Mutating an antibody Fv against a bacterial YbjN domain-containing protein

Target sequence: MDSVRAQFEQLIDGSASEHNWVREEGHLVVSLPQGRRQQVDVEYFDHDGLPMVRFHTRIGSTRQIRSERLVFALELNWTLPHGAMAVHAETLAIVETMALAGARPEKVASVVVFLAEMADRYEKSFFGQDDY

Starting Fv: VH: EVQLQESGPSLVKPSQTLSLTCSVTGDSVTSGEWSWIRKFPGNKLEYMGYIDDRDKIVYHPSLKSRISITRDTSKNQYYLQLNSVTTEDTATYYCARGVGGYWGQGTSVTVSS VL: DIVLTQSPATLSVTPGDSVSLSCRASQSVYINLHWYQQKSHESPRLLIKYEILRASGIPSRFSGSGSGTDFTLSINSVETEDFGMYFCQQDFIDPFTFGGGTKLEIK

The predicted pose of the binder on its target:
Amino acid sequence: MDSVRAQFEQLIDGSASEHNWVREEGHLVVSLPQGRRQQVDVEYFDHDGLPMVRFHTRIGSTRQIRSERLVFALELNWTLPHGAMAVHAETLAIVETMALAGARPEKVASVVVFLAEMADRYEKSFFGQDDY
Amino acid sequence: EVQLQESGPSLVKPSQTLSLTCSVTGDSVTSGEWSWIRKFPGNKLEYMGYIDDRDKIVYHPSLKSRISITRDTSKNQYYLQLNSVTTEDTATYYCARGVGGYWGQGTSVTVSS
Amino acid sequence: DIVLTQSPATLSVTPGDSVSLSCRASQSVYINLHWYQQKSHESPRLLIKYEILRASGIPSRFSGSGSGTDFTLSINSVETEDFGMYFCQQDFIDPFTFGGGTKLEIK
């Protein structure tokens, strides 16, 4: 367990260096085109003794999003190559989990970048703005 | 399958209140967004307002002082009330659900003396 | 209010032609743009929701594209059943608004 997590931590450090992510406590700050940036959270957990990581990027509160757009988020999941939009503690987020054992750098990088890109793309669309 | 049907008067006098009913089958009016849309002569569409599954109600600003959208869950219906009508309110009125995946057949309303 | 400007106002085509209908928003509506068809004496019918997602039962000859302020509905190989009015609609900011429509008619 500690050895597997230590190896995964080294993998994350290497990926952050290669892709110029800023690594901070519990998250990665991913650079996007035109100087935009997104935070991708990194959460470790155990599932029946299997060491796991959850990458997630918050979109916002479900209390502020119309129910029609929550249904659209579920429909959109069918088209995604990675991850899924999910609700946790009344928060809409984009989530991907994987086992630490056997994790490959290119897979981790593609997941982290995809989650950041999805959050950047859809954050405005799901919440809209009242003009009044 | 969700079905919507408008009902109400086809002729209303100026200054009176227009009252329309949308009868819904195949879904509950407490689930989703339920809207009123009208089409004027000349094919111009106006989104009048909606009521959603959290009892949030949104009205078009130009109508806000004289429009009311309500629902009755026991009858599975929702309603449009438009006060102080003028000839400019002559239109075909539609009820619709969500992103407009389901529409009623529409009801033609003429405002005339 | 977000103004949606559709062009052209009328488009005359022969069945089998491929066409594009334009909808331009006065400010960004992101992906919150929907397309409807309305034939004579019928209710509007949803074609495309959220810019690109075809509604249930809509033939694949209909497709949507664009983002932000400029949106296009494309019809590949127009069929005789496709003639009628086409409207775009945004639901990003209240009040929700419709475009003025494009009439697709037989040449």

The site combined a helical surface of the target (S67 to T79 and R121 to S125) with loops around R66 and D130, mixing charged side chains with aromatic F72, Y122 and Y132. Numbering is sequential along each chain, not an antibody scheme. All structures and binding effects here were computed, not measured in a lab. Each design was compared with the best so far, the working design.

The first design changed G to D at VH position 101, Y to W at VL position 30 and D to N at VL position 94. VH G101 had no steady contact, VL Y30 rested on target K124, and VL D94 lay against target Y132, near the like-charged D130. The complex was predicted to bind about as tightly as before, so the starting design stayed. VH D101 stayed clear, VL W30 also reached target S125, and VL N94 touched target D130 and made a backbone hydrogen bond with Q129. Any gains were apparently small or offset.

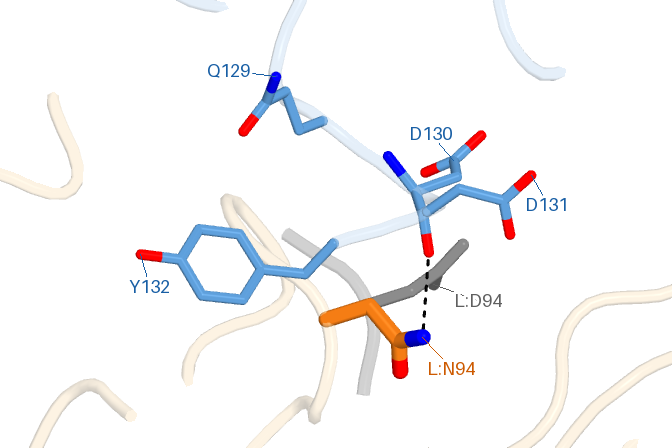
VL D to N at position 94 with target Q129 to Y132, showing the old side chain in gray, the new in orange and the target in blue. Each close-up shows one of several predicted models, with close polar atoms joined by dashes; the discussion ignores those that don't recur across predictions.

Next came I to L at VL position 31 and D to V at VL position 91. VL I31 had packed against target F72, Y122 and S125, while VL D91 formed salt bridges with target R66 and R69. The prediction: a worse binder, not kept. VL L31 shifted to target R121 and Y122, and VL V91 held only its backbone hydrogen bond to R69. Either the lost charge pairing or the altered packing could have been responsible.

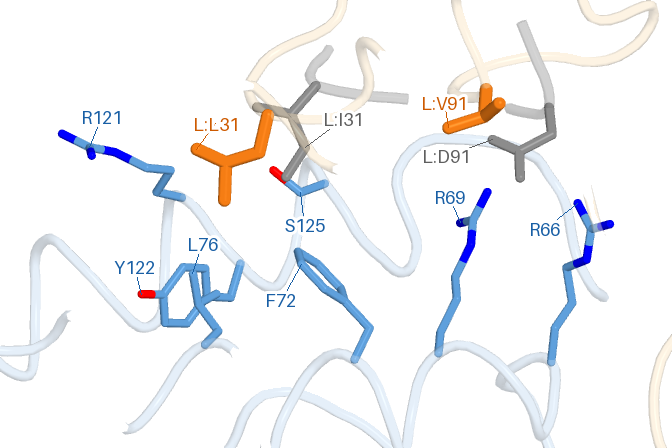
VL I to L at position 31 and D to V at position 91, with target residues including R66, R69, F72 and Y122.

Another design combined E to P at VH position 33, previously salt-bridged to target R66, with Y to A at VL position 30, previously against target K124. Predicted affinity fell steeply, and both were dropped. The model found no reliable placement for the Fv. Removing a charge partner and an aromatic surface together may have left too little to hold it.

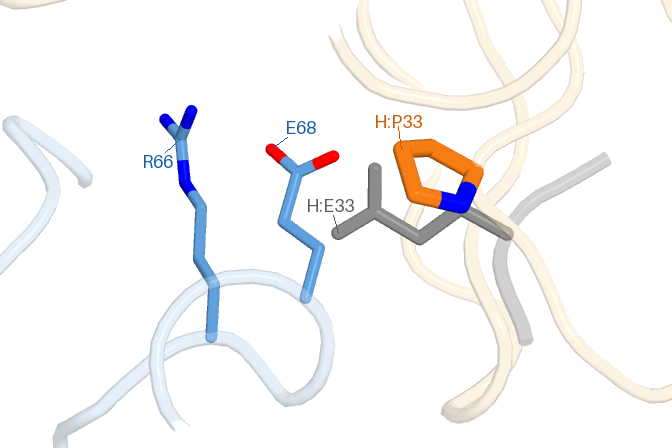
VH E to P at position 33, with target R66 and E68.

In VL, L to R at position 53 was then tried with F to Y at position 92 and I to G at position 93. The old residues touched target F72, G128, and Q129 with D131, respectively. These made the predicted interaction stronger, and this became the working design. VL R53 still lay on target F72. VL Y92 spread across target K124, G128 and Q129, with a backbone hydrogen bond to Q129, which VL G93 only grazed. Glycine may have let the loop settle closer, though no mutation was tested alone. The salt bridge from VL D91 to target R69 was lost.

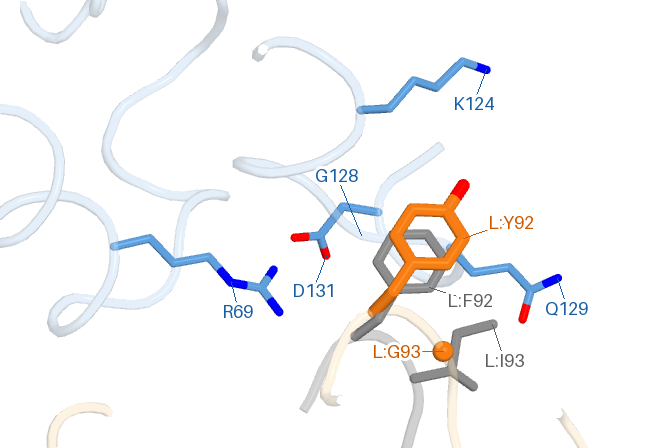
VL F to Y at position 92 and I to G at position 93, with target residues including K124, G128 and Q129.

The following design changed Y to H at VL position 30 and Y to F at VL position 50, tyrosines that sat on target K124 and F72. With this pair, predicted binding got worse, and neither was kept. Both new rings kept those partners and VL D91 regained target R69, but VL I31 lost a backbone hydrogen bond to target S125. The contacts did not clearly explain the decline.

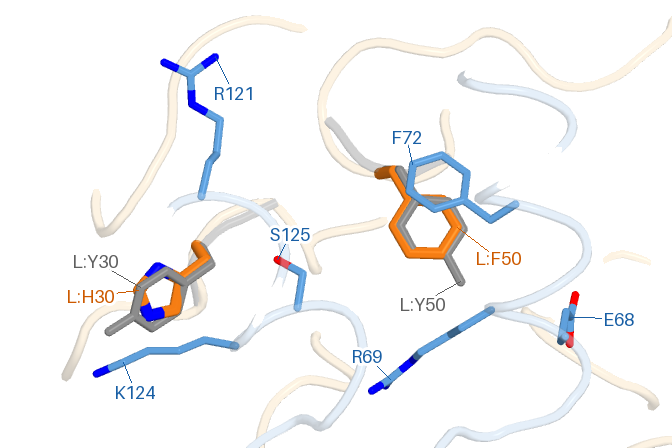
VL Y to F at position 50 and Y to H at position 30, with target residues including F72 and K124.

Then came E to Y at VH position 33 and N to A at VL position 32. The glutamate had paired with target R66, and the asparagine had hydrogen-bonded to both the backbone and side chain of target S125. The modelled interaction suffered badly, and the design was discarded. No convincing complex emerged, plausibly because tyrosine cannot supply the charge and alanine cannot make those side-chain hydrogen bonds.

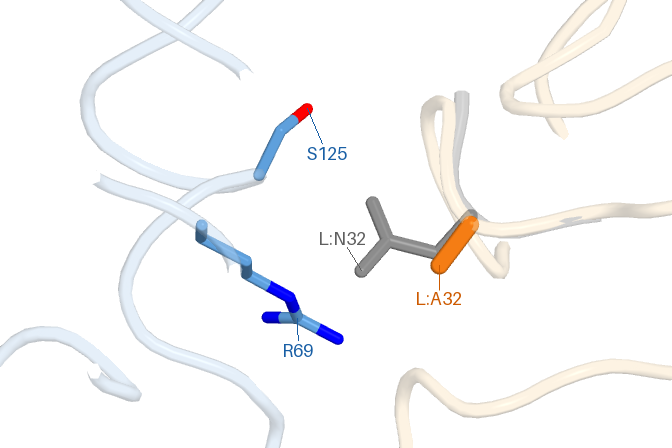
VL N to A at position 32, with target R69 and S125.

G to D at VH position 98 was paired with Y to W at VL position 50. The glycine had just brushed target E68, and the tyrosine had lain on target F72. This complex was predicted to bind less tightly than the working design, which stayed. VL W50 touched target R69 as well as F72, but VH D98 sat near the like-charged target E68, and the bond from VL I31 to target S125 disappeared. Repulsion or the bulkier ring may have been the cost.

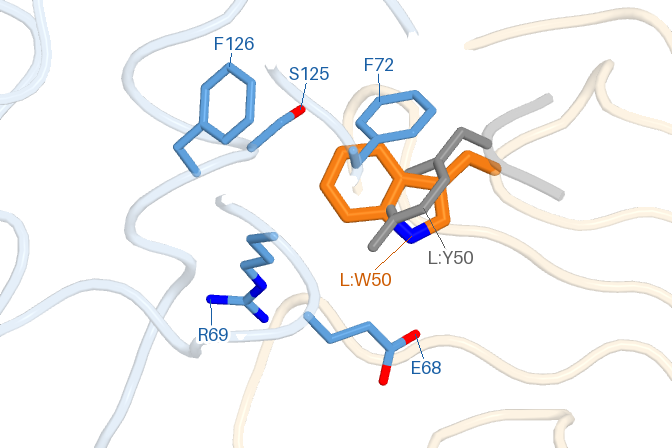
VL Y to W at position 50, with target residues including E68, R69 and F72.

The next pair was R to Y at VH position 97, which had scarcely touched target E68, and D to W at VL position 91, which had a salt bridge to target R66. The computed result: a much worse binder, also set aside. VH Y97 made no steady contact. VL W91 lay against target R66 and E68, while VL I31 and N32 lost hydrogen bonds to target S125. A large neutral ring probably suited this charged spot poorly, although the VH mutation may have contributed.

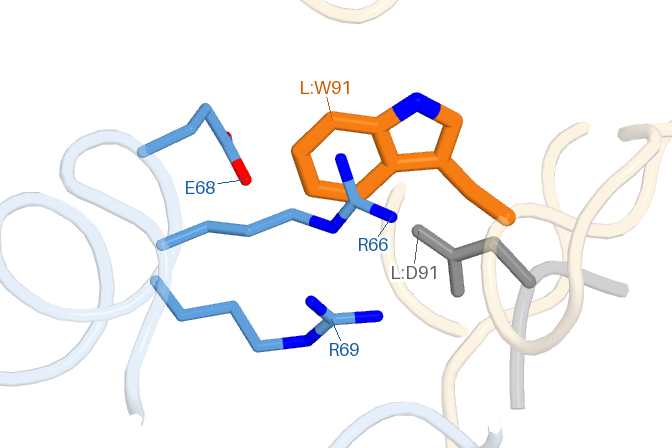
VL D to W at position 91, with target R66, E68 and R69.

D to H at VH position 53 came with Y to V at VL position 50. The aspartate had hydrogen-bonded to target S67, and the tyrosine had covered target F72. Predicted affinity dropped far below that of the working design, so neither was retained. There was no trustworthy pose to inspect. Histidine may have disrupted the hydrogen bond, or valine may have been too short to reach the ring.

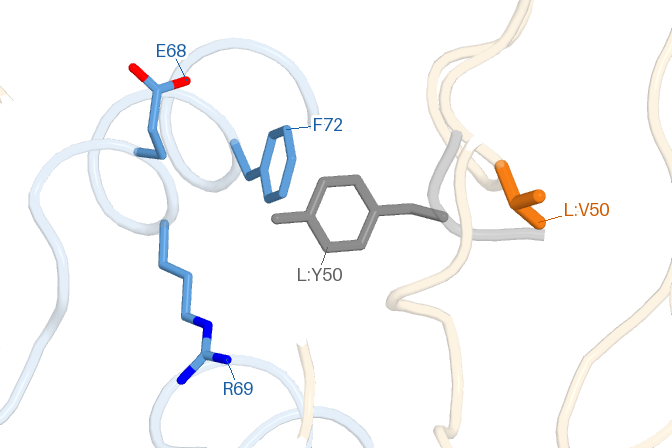
VL Y to V at position 50, with target E68, R69 and F72.

E to Y at VH position 33 returned, this time with D to R at VL position 94. The old residues had bridged to target R66 and sat against target D130, respectively. The predicted interaction became much weaker, and the working design stood. Arginine might have complemented target D130, but the Fv could not be placed reliably. The VH mutation, shared with an earlier design that behaved this way, was the likelier cause.

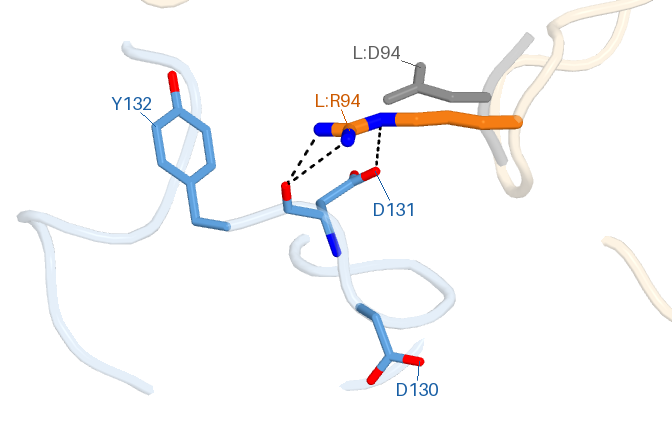
VL D to R at position 94, with target D130, D131 and Y132.

In VH, Y to F at position 50 was combined with V to S at position 99. The tyrosine had only skimmed target R66, while the valine touched target E68 and made a backbone hydrogen bond to it. Here predicted binding got better, and both were carried forward. VH F50 packed against target R66, VH S99 had no steady contact, and VL D94 gained a backbone hydrogen bond to target D130. Losing the hydroxyl may have let the ring fit the arginine better, or releasing target E68 may have helped.

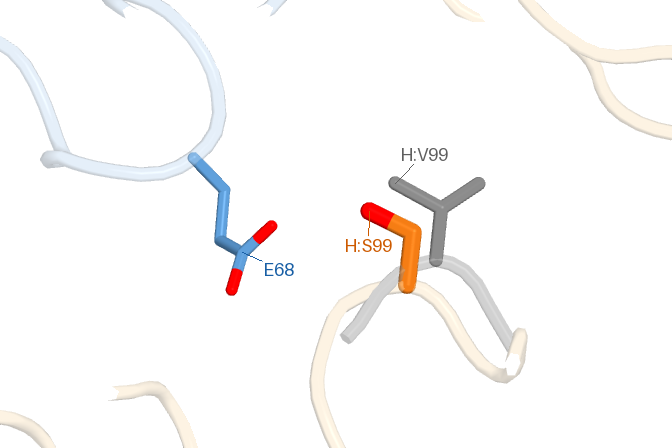
VH V to S at position 99, with target E68.

Y to H at VL position 30 was then retried with D to G at VL position 91. The tyrosine had rested on target K124, and the aspartate now showed only a backbone hydrogen bond to target R69. The interaction was predicted to suffer heavily, and both were dropped. Those contacts survived, but VL I31 and N32 lost hydrogen bonds to target S125. The aspartate may have supported the neighboring loop or offset nearby positive charge, though the histidine had also appeared in a weaker design.

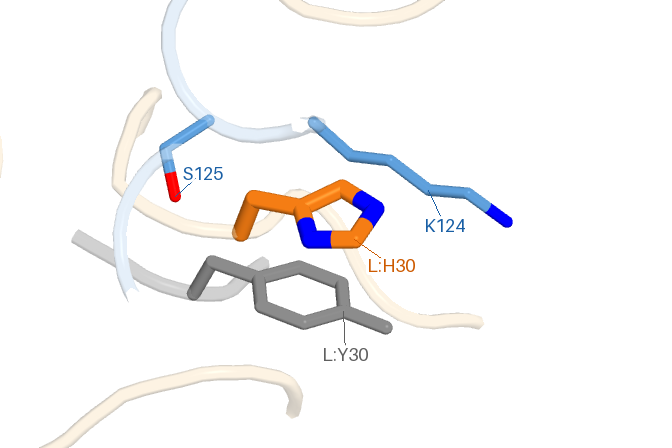
VL Y to H at position 30, with target K124 and S125.

Another design changed I to V at VL position 31 and D to L at VL position 94. The isoleucine had touched target F72, Y122 and S125, and the aspartate had pressed against the like-charged target D130. The complex was predicted to bind more tightly and became the working design. VL V31 kept target F72, Y122 and the backbone bond to S125, while VL L94 kept its packing and backbone bond to target D130. VH F50 reached target Y132, and VL D91 paired with target R69 again. Relieving repulsion may have helped, but the earlier design with asparagine there had gained nothing, so leucine's shape or the valine may also have mattered.

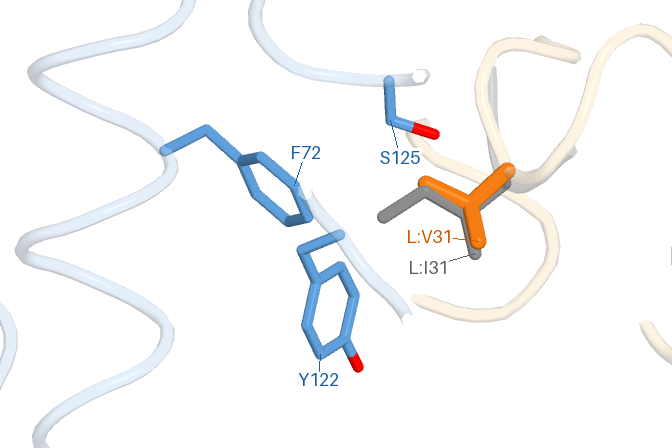
VL I to V at position 31, with target F72, Y122 and S125.

E to I at VH position 33 followed, with R to S at VL position 53. The glutamate had bridged to target R66 while lying near E68, and the arginine had stretched over target F72 and L76. The prediction: a far worse binder, not adopted. Again no dependable pose was found. Losing the salt bridge probably outweighed any relief near target E68, and serine may also have removed useful packing.

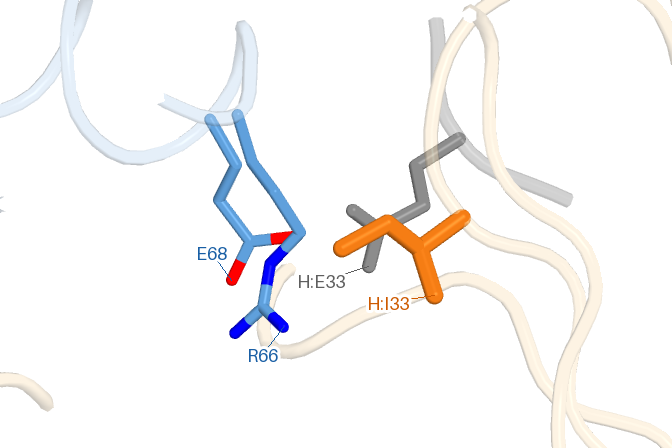
VH E to I at position 33, with target R66 and E68.

K to W at VH position 56 was tried with Y to D at VL position 30 and L to H at VL position 94. The old residues touched target Y132, K124 and D130, respectively. Predicted affinity decreased sharply, and the working design remained. VH W56 moved to target Q64, VL D30 hydrogen-bonded to target S125, and VL H94 touched target D130 and Y132. VH D52 and R54 lost target Y132, and VL V31 lost target Y122. The new contacts apparently could not make up for that disruption.

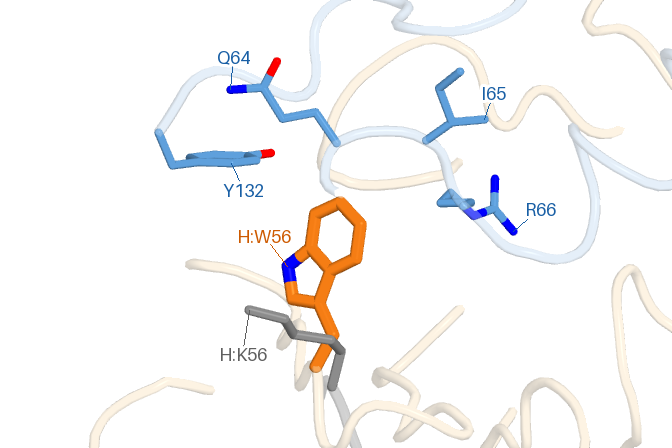
VH K to W at position 56, with target Q64, I65, R66 and Y132.

The best design overall was therefore the one that added valine at VL position 31 and leucine at VL position 94. It also carried VH F50 and S99 and VL R53, Y92 and G93. It was predicted to bind far better than the start, with moderate confidence in the modelled interface.

Final Fv: VH: EVQLQESGPSLVKPSQTLSLTCSVTGDSVTSGEWSWIRKFPGNKLEYMGFIDDRDKIVYHPSLKSRISITRDTSKNQYYLQLNSVTTEDTATYYCARGSGGYWGQGTSVTVSS VL: DIVLTQSPATLSVTPGDSVSLSCRASQSVYVNLHWYQQKSHESPRLLIKYEIRRASGIPSRFSGSGSGTDFTLSINSVETEDFGMYFCQQDYGLPFTFGGGTKLEIK

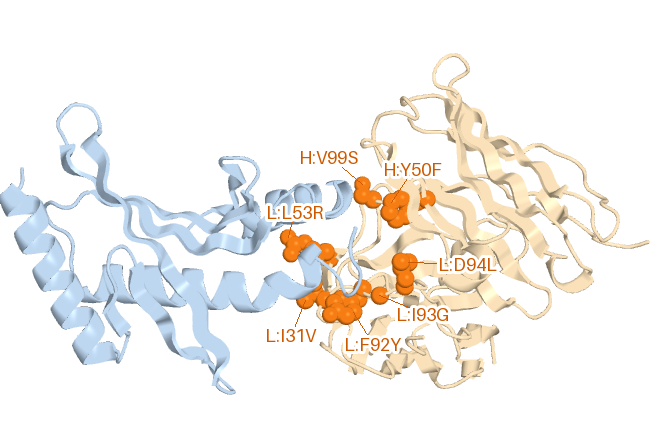
The whole final complex, with the target in pale blue, the binder in pale orange and side chains that differ from the start as orange spheres.

Since mutations always came in groups, the advice for any one position is an inference. The predictions favored acids at VH 33 and VL 91, facing target R66 and R69, with phenylalanines at VH 50 and VL 96 against R66. They favored keeping VH D53 and VL N32 for hydrogen bonds to target S67 and S125, and VH D52, R54 and K56 around target Y132. Target F72 was best served by tyrosine at VL 50, a compact valine at VL 31 and a long side chain at VL 53. Along target K124 to D130, the preferred set was a large aromatic at VL 30, tyrosine and glycine at VL 92 and 93, and leucine at VL 94.

Above all, the predictions argued against replacing either of the two acids, since every design that did so fared worse. They also discouraged shrinking the rings at VL 30 and VL 50, adding an acid beside target E68, and disturbing the hydrogen bonds to target S125.